# Mutational analysis of a minibinder against a BrnT family toxin

The target is a bacterial BrnT family toxin.

Target sequence: MVYTKNKSFSFEWDNLKSEKNLKKHGVSFELAMTVFDDPWAWITTDEKHSTVTEVREWIVGLSDNGVLVVVFTKRLHGKVYRIISARAASRRERRIYEDFKKLSF

Starting binder sequence: SNRIDDSGKTPDQRVLFDDIFDEQTTFLSIAKRMQAAKAAGDTGAFDAARKEMEAHIARVKAKAAARSSYKNLVDLFEKVFPKKLQ

Structure prediction before any mutation:
Amino acid sequence: MVYTKNKSFSFEWDNLKSEKNLKKHGVSFELAMTVFDDPWAWITTDEKHSTVTEVREWIVGLSDNGVLVVVFTKRLHGKVYRIISARAASRRERRIYEDFKKLSF
Amino acid sequence: SNRIDDSGKTPDQRVLFDDIFDEQTTFLSIAKRMQAAKAAGDTGAFDAARKEMEAHIARVKAKAAARSSYKNLVDLFEKVFPKKLQ
């Protein structure tokens, strides 16, 4: 399934994997994609491939319902973001995220 | 090790991810000292903390030459801190 936002890229995911993720983690991929609208989200790029065909990246950010960690991969030279998994952020992950948002200069 | 833990990360990814959080923690500690110095009007303490931040970012940039995950961290740091001090 492909979702297009008002940006230069769109989202896709496997519907069966989305359903499994919702049952396992309580997080829908529709909710997960809202993290990418968060200007305070941060991303880490995994330098080692999980597979030959998928380089995984992690985004930590505020969704429409809480701080999430979303695993995704870029396709089509960054035109498409494929969501692989999503979960609630841990206490440490959420605390660091919130501390960055509290920085006021 | 090649076993993925509960977070869906391999042991090597876990070490990198923990180091990224440690670098973020260091950034936040320095930033809090800069904020306190600014609130106190202490320009000397502010400048000292700013120089510490520059050194911290430079150290993380050196890591970014070897690992792209640190480049994203540098981008976050530069988005948040030096460019917001107008």

All structures and outcomes described here are computed predictions, and none has been tested by experiment.

(1) L28K replaces Leu28 in binder helix 1, which rests against target Asp99, Phe100 and Leu103. The mutant is predicted to bind far worse than the parent (the best design so far, here the starting sequence) and is dropped. No reliable bound structure emerges. Although lysine could pair with target Asp99, the cost of burying its charge beside two hydrophobic residues probably dominates.

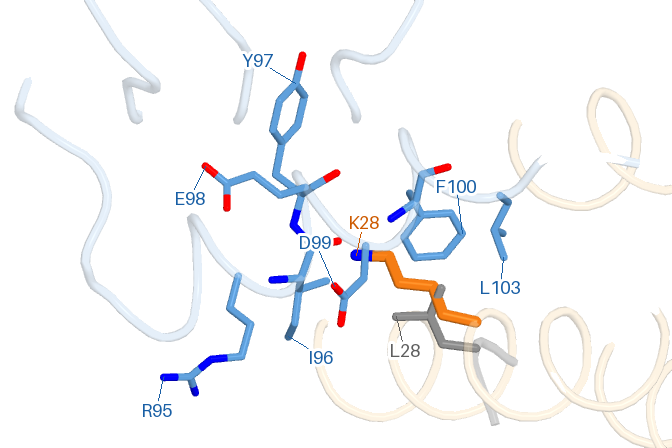
L28K overlaid on the parent's pose, with the old side chain in gray, the new one in orange, and target residues including Asp99, Phe100 and Leu103 in blue. Dashes in these pictures mark polar contacts in a single prediction; a bond that most other predictions lack is treated as absent in the text.

(2) A31T enlarges a helix 1 alanine that touches target Leu103 and Phe105. Swapping in threonine is expected to weaken binding, so the alanine stays. The binding geometry is uncertain, but a polar, β-branched side chain may fit poorly in this nonpolar spot and is less favorable in a helix.

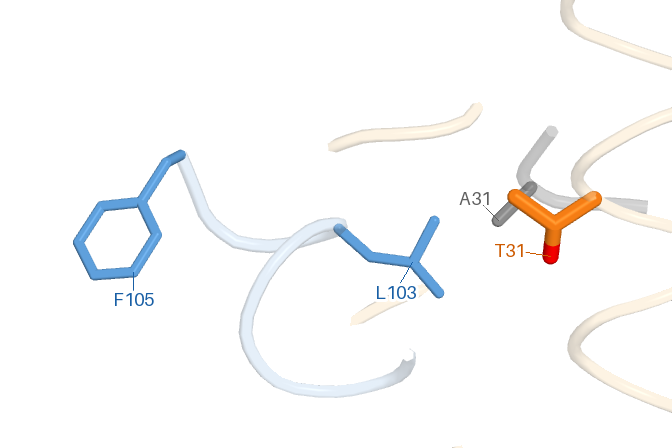
A31T beside target Leu103 and Phe105.

(3) L28M puts methionine in place of the binder leucine that meets target Asp99, Phe100 and Leu103. This mutant should, by prediction, bind less tightly than the parent, and it is not kept. Its placement on the target is unresolved. Since methionine is also hydrophobic, the loss suggests that leucine's branched shape or lower flexibility matters too.

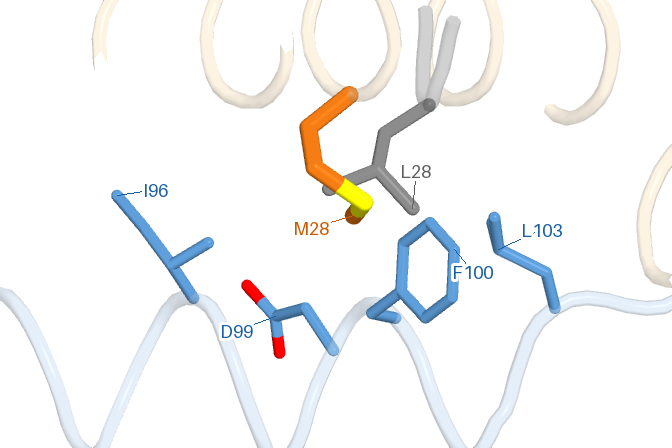
L28M with target Ile96, Asp99, Phe100 and Leu103.

(4) I20V shortens a helix 1 residue lying against target Trp42 and Thr44, while F77D replaces a helix 3 ring that contacts target Phe100. The predicted verdict is severely impaired binding, and the parent stands. No dependable complex is obtained. Exchanging an aromatic contact for a buried carboxylate is the likelier cause, but the two effects cannot be separated.

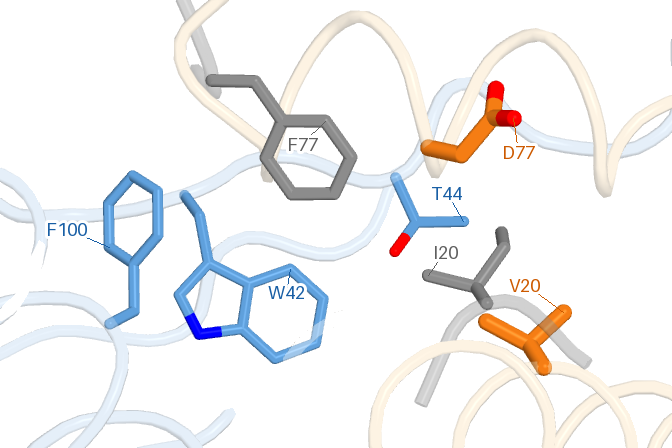
I20V and F77D with target Trp42, Thr44 and Phe100.

(5) G8I alters a binder loop glycine that grazes target Arg56 and Trp58, and L28R removes the leucine facing target Asp99, Phe100 and Leu103. Computed binding is far worse, and neither mutation is retained. The mutant has no well-defined bound position. A charge at position 28 could explain this, as with L28K, although G8I may contribute.

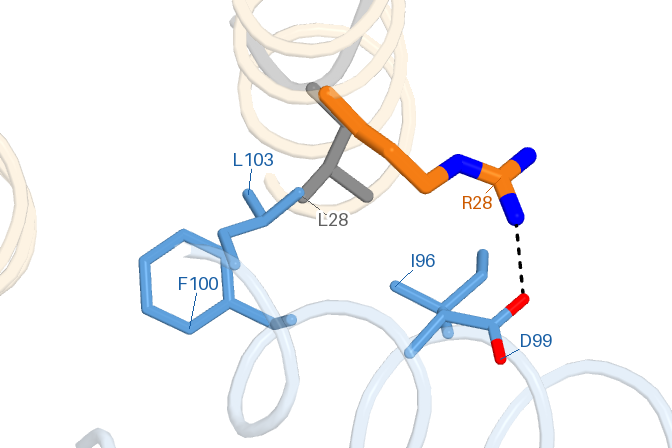
L28R among target Ile96, Asp99, Phe100 and Leu103.

(6) Q24S and A31E both alter helix 1, where Gln24 lies across target Trp42, Ile96 and Phe100, and Ala31 meets target Leu103 and Phe105. Introducing the pair is predicted to leave a much weaker binder, so both are discarded. The new contacts cannot be assigned. Serine may leave a gap and glutamate may force charge against nonpolar groups, but neither is tested alone.

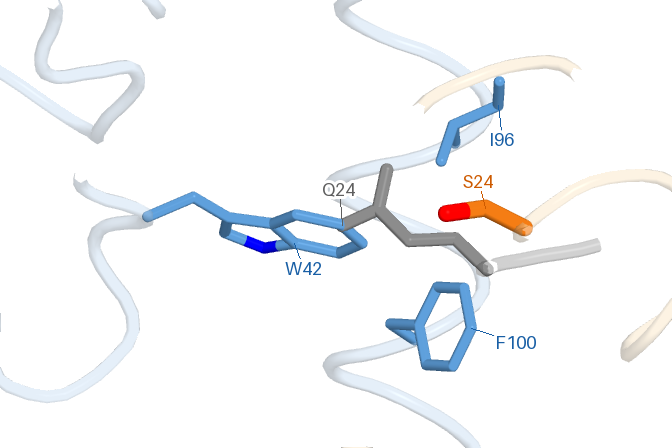
Q24S with target Trp42, Ile96 and Phe100.

(7) L85V trims a leucine at the end of helix 3 that contacts target Phe105. The mutant is expected to bind about as well as the parent, which is retained. Val85 still reaches the same ring, suggesting that a smaller hydrophobic group suffices here.

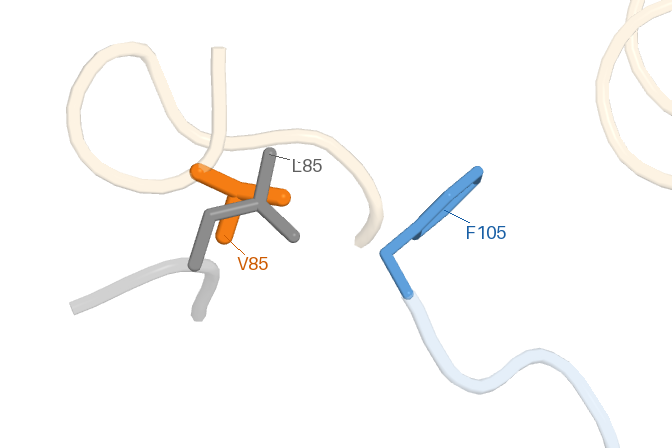
L85V next to target Phe105.

(8) K9M replaces a binder loop lysine that leans on target Trp58. The modelled result is greatly improved binding, and this mutant becomes the parent. Met9 keeps the contact, probably offering the indole a similar flexible chain without the cost of desolvating a charge. Elsewhere, binder Asp6 gains a salt bridge to target Lys24 and binder Gln13 settles against target Trp58, while binder Phe17 leaves target Thr44.

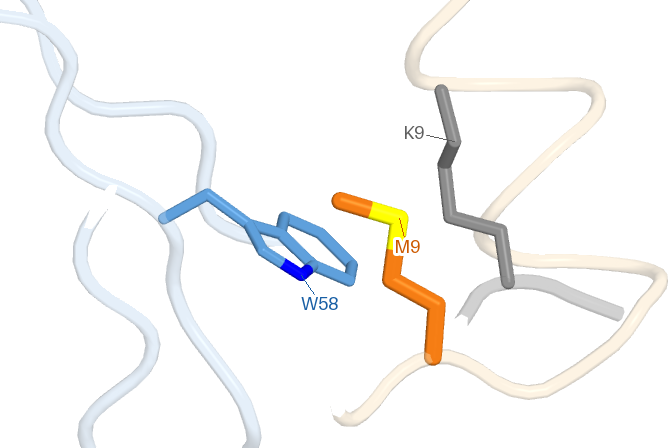
K9M beside target Trp58.

(9) F27K replaces a helix 1 phenylalanine seated against target Phe100 and Leu103. Predicted binding falls sharply, and the mutation is rejected. No trustworthy structure of the complex results. The likely cause is the loss of a broad nonpolar contact, together with a new charge at this hydrophobic patch.

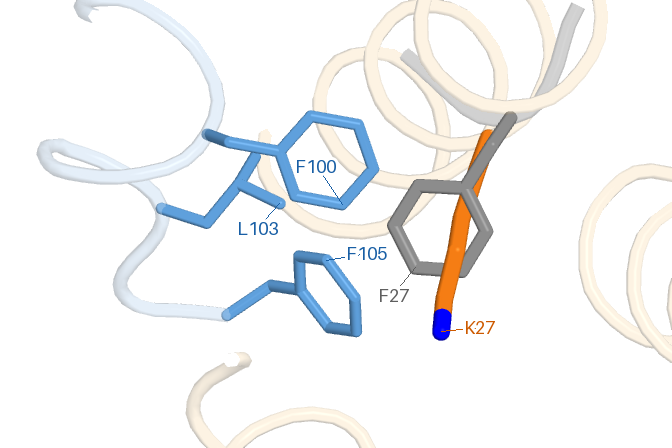
F27K overlaid on the parent's pose, with target Phe100, Leu103 and Phe105.

(10) S69H changes a helix 3 serine that hydrogen-bonds to the backbone of target Thr45 and Asp46. Swapping in histidine leaves computed binding about the same, so the serine stays. His69 makes a backbone hydrogen bond with target Thr44 and touches target Trp58, and binder Lys38 bonds to the backbone of target Phe105. These gains may be offset by lost links from binder Ala66 and Arg67 to target Lys48 and Asp46, respectively.

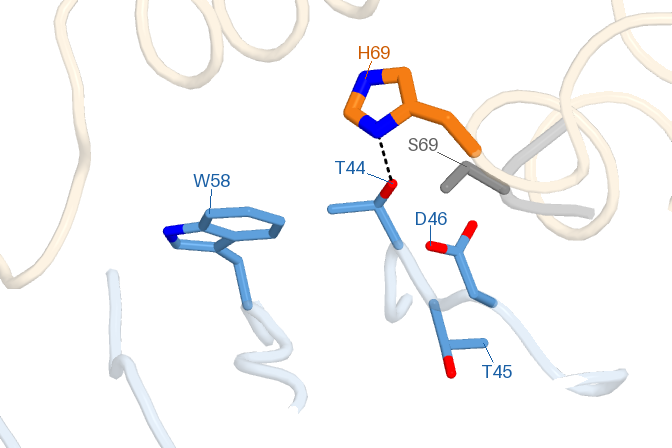
S69H with target Thr44, Thr45, Asp46 and Trp58.

(11) F21L exchanges a helix 1 ring that contacts target Trp42, Glu93 and Ile96 for an aliphatic side chain. The mutant is expected to bind more tightly than the parent, and F21L is carried forward with K9M. Leu21 keeps those partners and also reaches target Arg92. Binder Phe17 now meets target Glu93 and binder Ser68 bonds to target Glu47, although backbone hydrogen bonds at binder Ala66 and Ser69 are lost. The smaller residue may let the helix seat more comfortably.

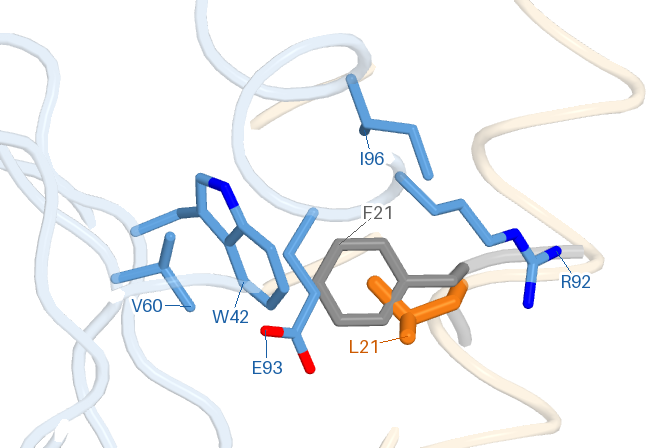
F21L with target Trp42, Arg92, Glu93 and Ile96.

(12) F17H replaces a helix 1 phenylalanine surrounded by target Trp42, Trp58, Val60 and Glu93. The predicted verdict is improved binding, and the mutation joins the parent. His17 stays against target Trp58 and hydrogen-bonds to both it and Glu93, while binder Leu76 loses touch with target Trp42. Imidazole probably suits this partly polar site because it keeps a flat ring while satisfying groups that phenylalanine cannot.

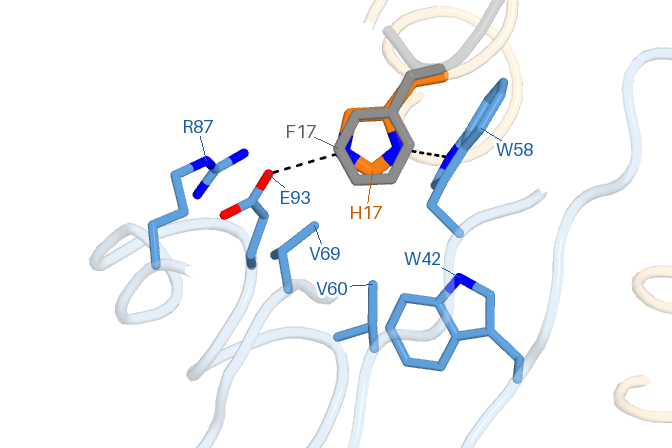
F17H among target Trp42, Trp58, Val60 and Glu93.

(13) R67D reverses the charge of a binder loop arginine that pairs with target Asp46 but also lies against the like-charged target Lys48. The accompanying K84L changes a helix 3 lysine with no persistent target contact. The double mutant is predicted to bind better and becomes the parent. Asp67 only brushes target Lys48, as Leu84 does target Leu103. Binder Asp6, His17 and Ser69 gain contacts with target His25, Trp42 and Glu47, respectively, while binder Ala31 and Val80 lose some packing. Relief of charge repulsion is plausible, but neither mutation can be credited alone.

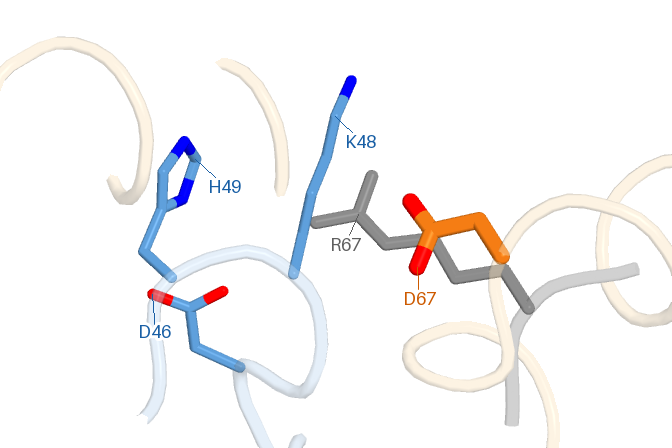
R67D near target Asp46, Lys48 and His49.

(14) G8Y adds a ring to the binder loop glycine, whose backbone now hydrogen-bonds to target Arg56. Introducing tyrosine gives about equal predicted binding, and the parent is unchanged. Tyr8 preserves the bond and lies against target Ile84 and Ser85. The contacts do not explain why the added packing brings no benefit.

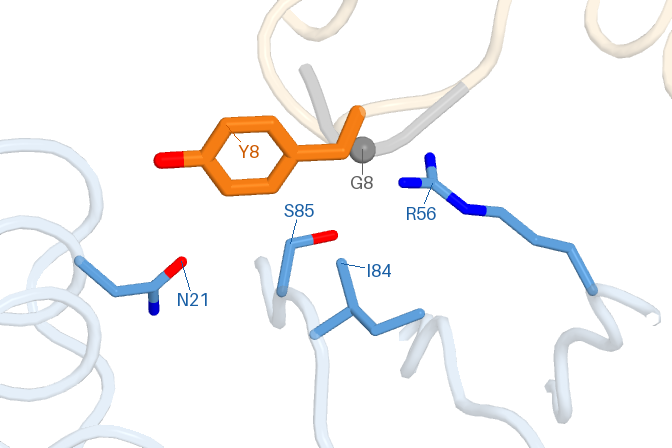
G8Y with target Arg56, Ile84 and Ser85.

(15) G8N places a small amide at the same glycine beside target Arg56. This mutant is expected to bind about as tightly as the parent and is not adopted. Asn8 hydrogen-bonds to target Ser85, Arg87 and the Val69 backbone. However, the Arg56 bond disappears, binder Asp6 releases target Lys24 and His25, and binder Met9 leaves target Val71. The loop appears to trade one set of interactions for another.

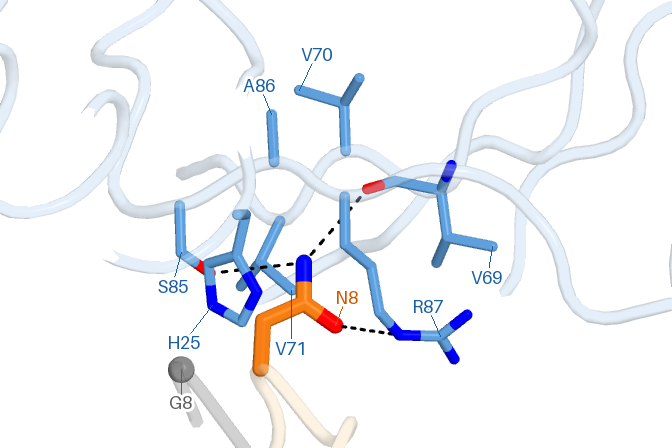
G8N with target His25, Val69, Ser85 and Arg87.

(16) K83G removes a helix 3 side chain that touches target Ser104. The computed result is roughly equivalent binding, and the lysine is kept. Gly83 makes no lasting contact, which suggests that the original one contributes little. Binder His17, Ile20 and Leu21 also lose contact with target Trp42, and why this carries no clear penalty is unexplained.

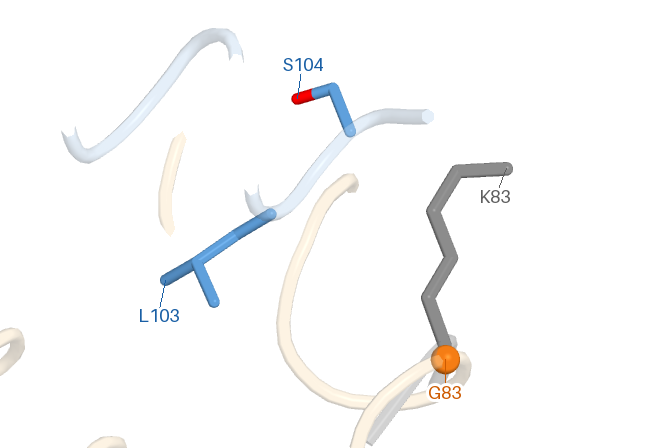
K83G near target Leu103 and Ser104.

(17) Q24M substitutes a nonpolar chain of similar length for the helix 1 glutamine spanning target Trp42, Ile96 and Phe100. Predicted binding is about the same, and the parent stands. Met24 keeps these partners, and binder Phe27 and Leu28 regain target Leu103, while binder His17 loses target Trp42. Reach may matter more than polarity here, which would also fit the earlier mutant containing Q24S.

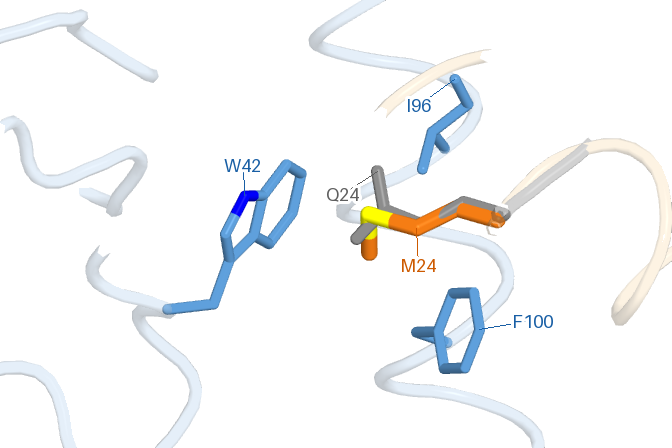
Q24M with target Trp42, Ile96 and Phe100.

The best design overall is mutant 13, which carries K9M, F17H, F21L, R67D and K84L. It has a confidently modelled interface and is predicted to bind far better than the starting binder.

Final sequence: SNRIDDSGMTPDQRVLHDDILDEQTTFLSIAKRMQAAKAAGDTGAFDAARKEMEAHIARVKAKAAADSSYKNLVDLFEKVFPKLLQ

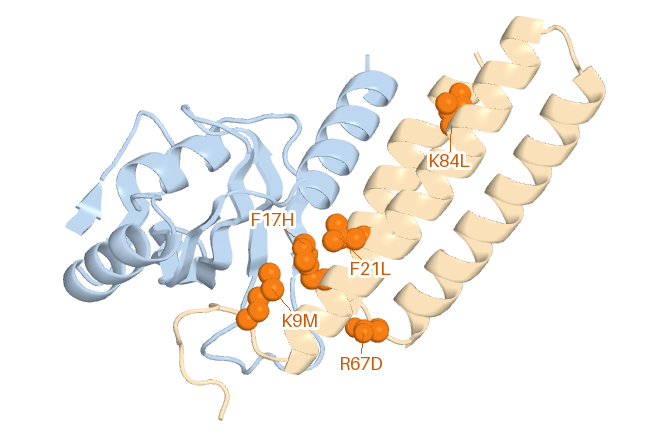
The final complex, with the target in pale blue, the binder in pale orange and the side chains that differ from the start as orange spheres.

The predictions favor a binder that covers the target's Phe100 and Leu103 patch with nonpolar side chains: Phe27 and Leu28 from helix 1, supported by Leu76, Phe77 and Val80 from helix 3. Around target Trp42 and Trp58, they favor methionine at binder position 9, a hydrogen-bonding histidine at 17, leucine at 21, and a chain as long as glutamine or methionine at 24. Binder Asp6, Asp22 and Lys32 add modelled salt bridges to target Lys24, Arg92 and Asp99, while Asp67 and Leu84 in the binder are supported only as a pair.

The predictions disfavor positive charge at binder positions 27 and 28, methionine at 28 and threonine at 31. Acidic residues at 31 and 77 are also suspect, although each appears only in a double mutant. Positions 8, 69, 83 and 85 tolerate the single mutations tried, but new contacts at 8 and 69 bring no clear gain in predicted binding.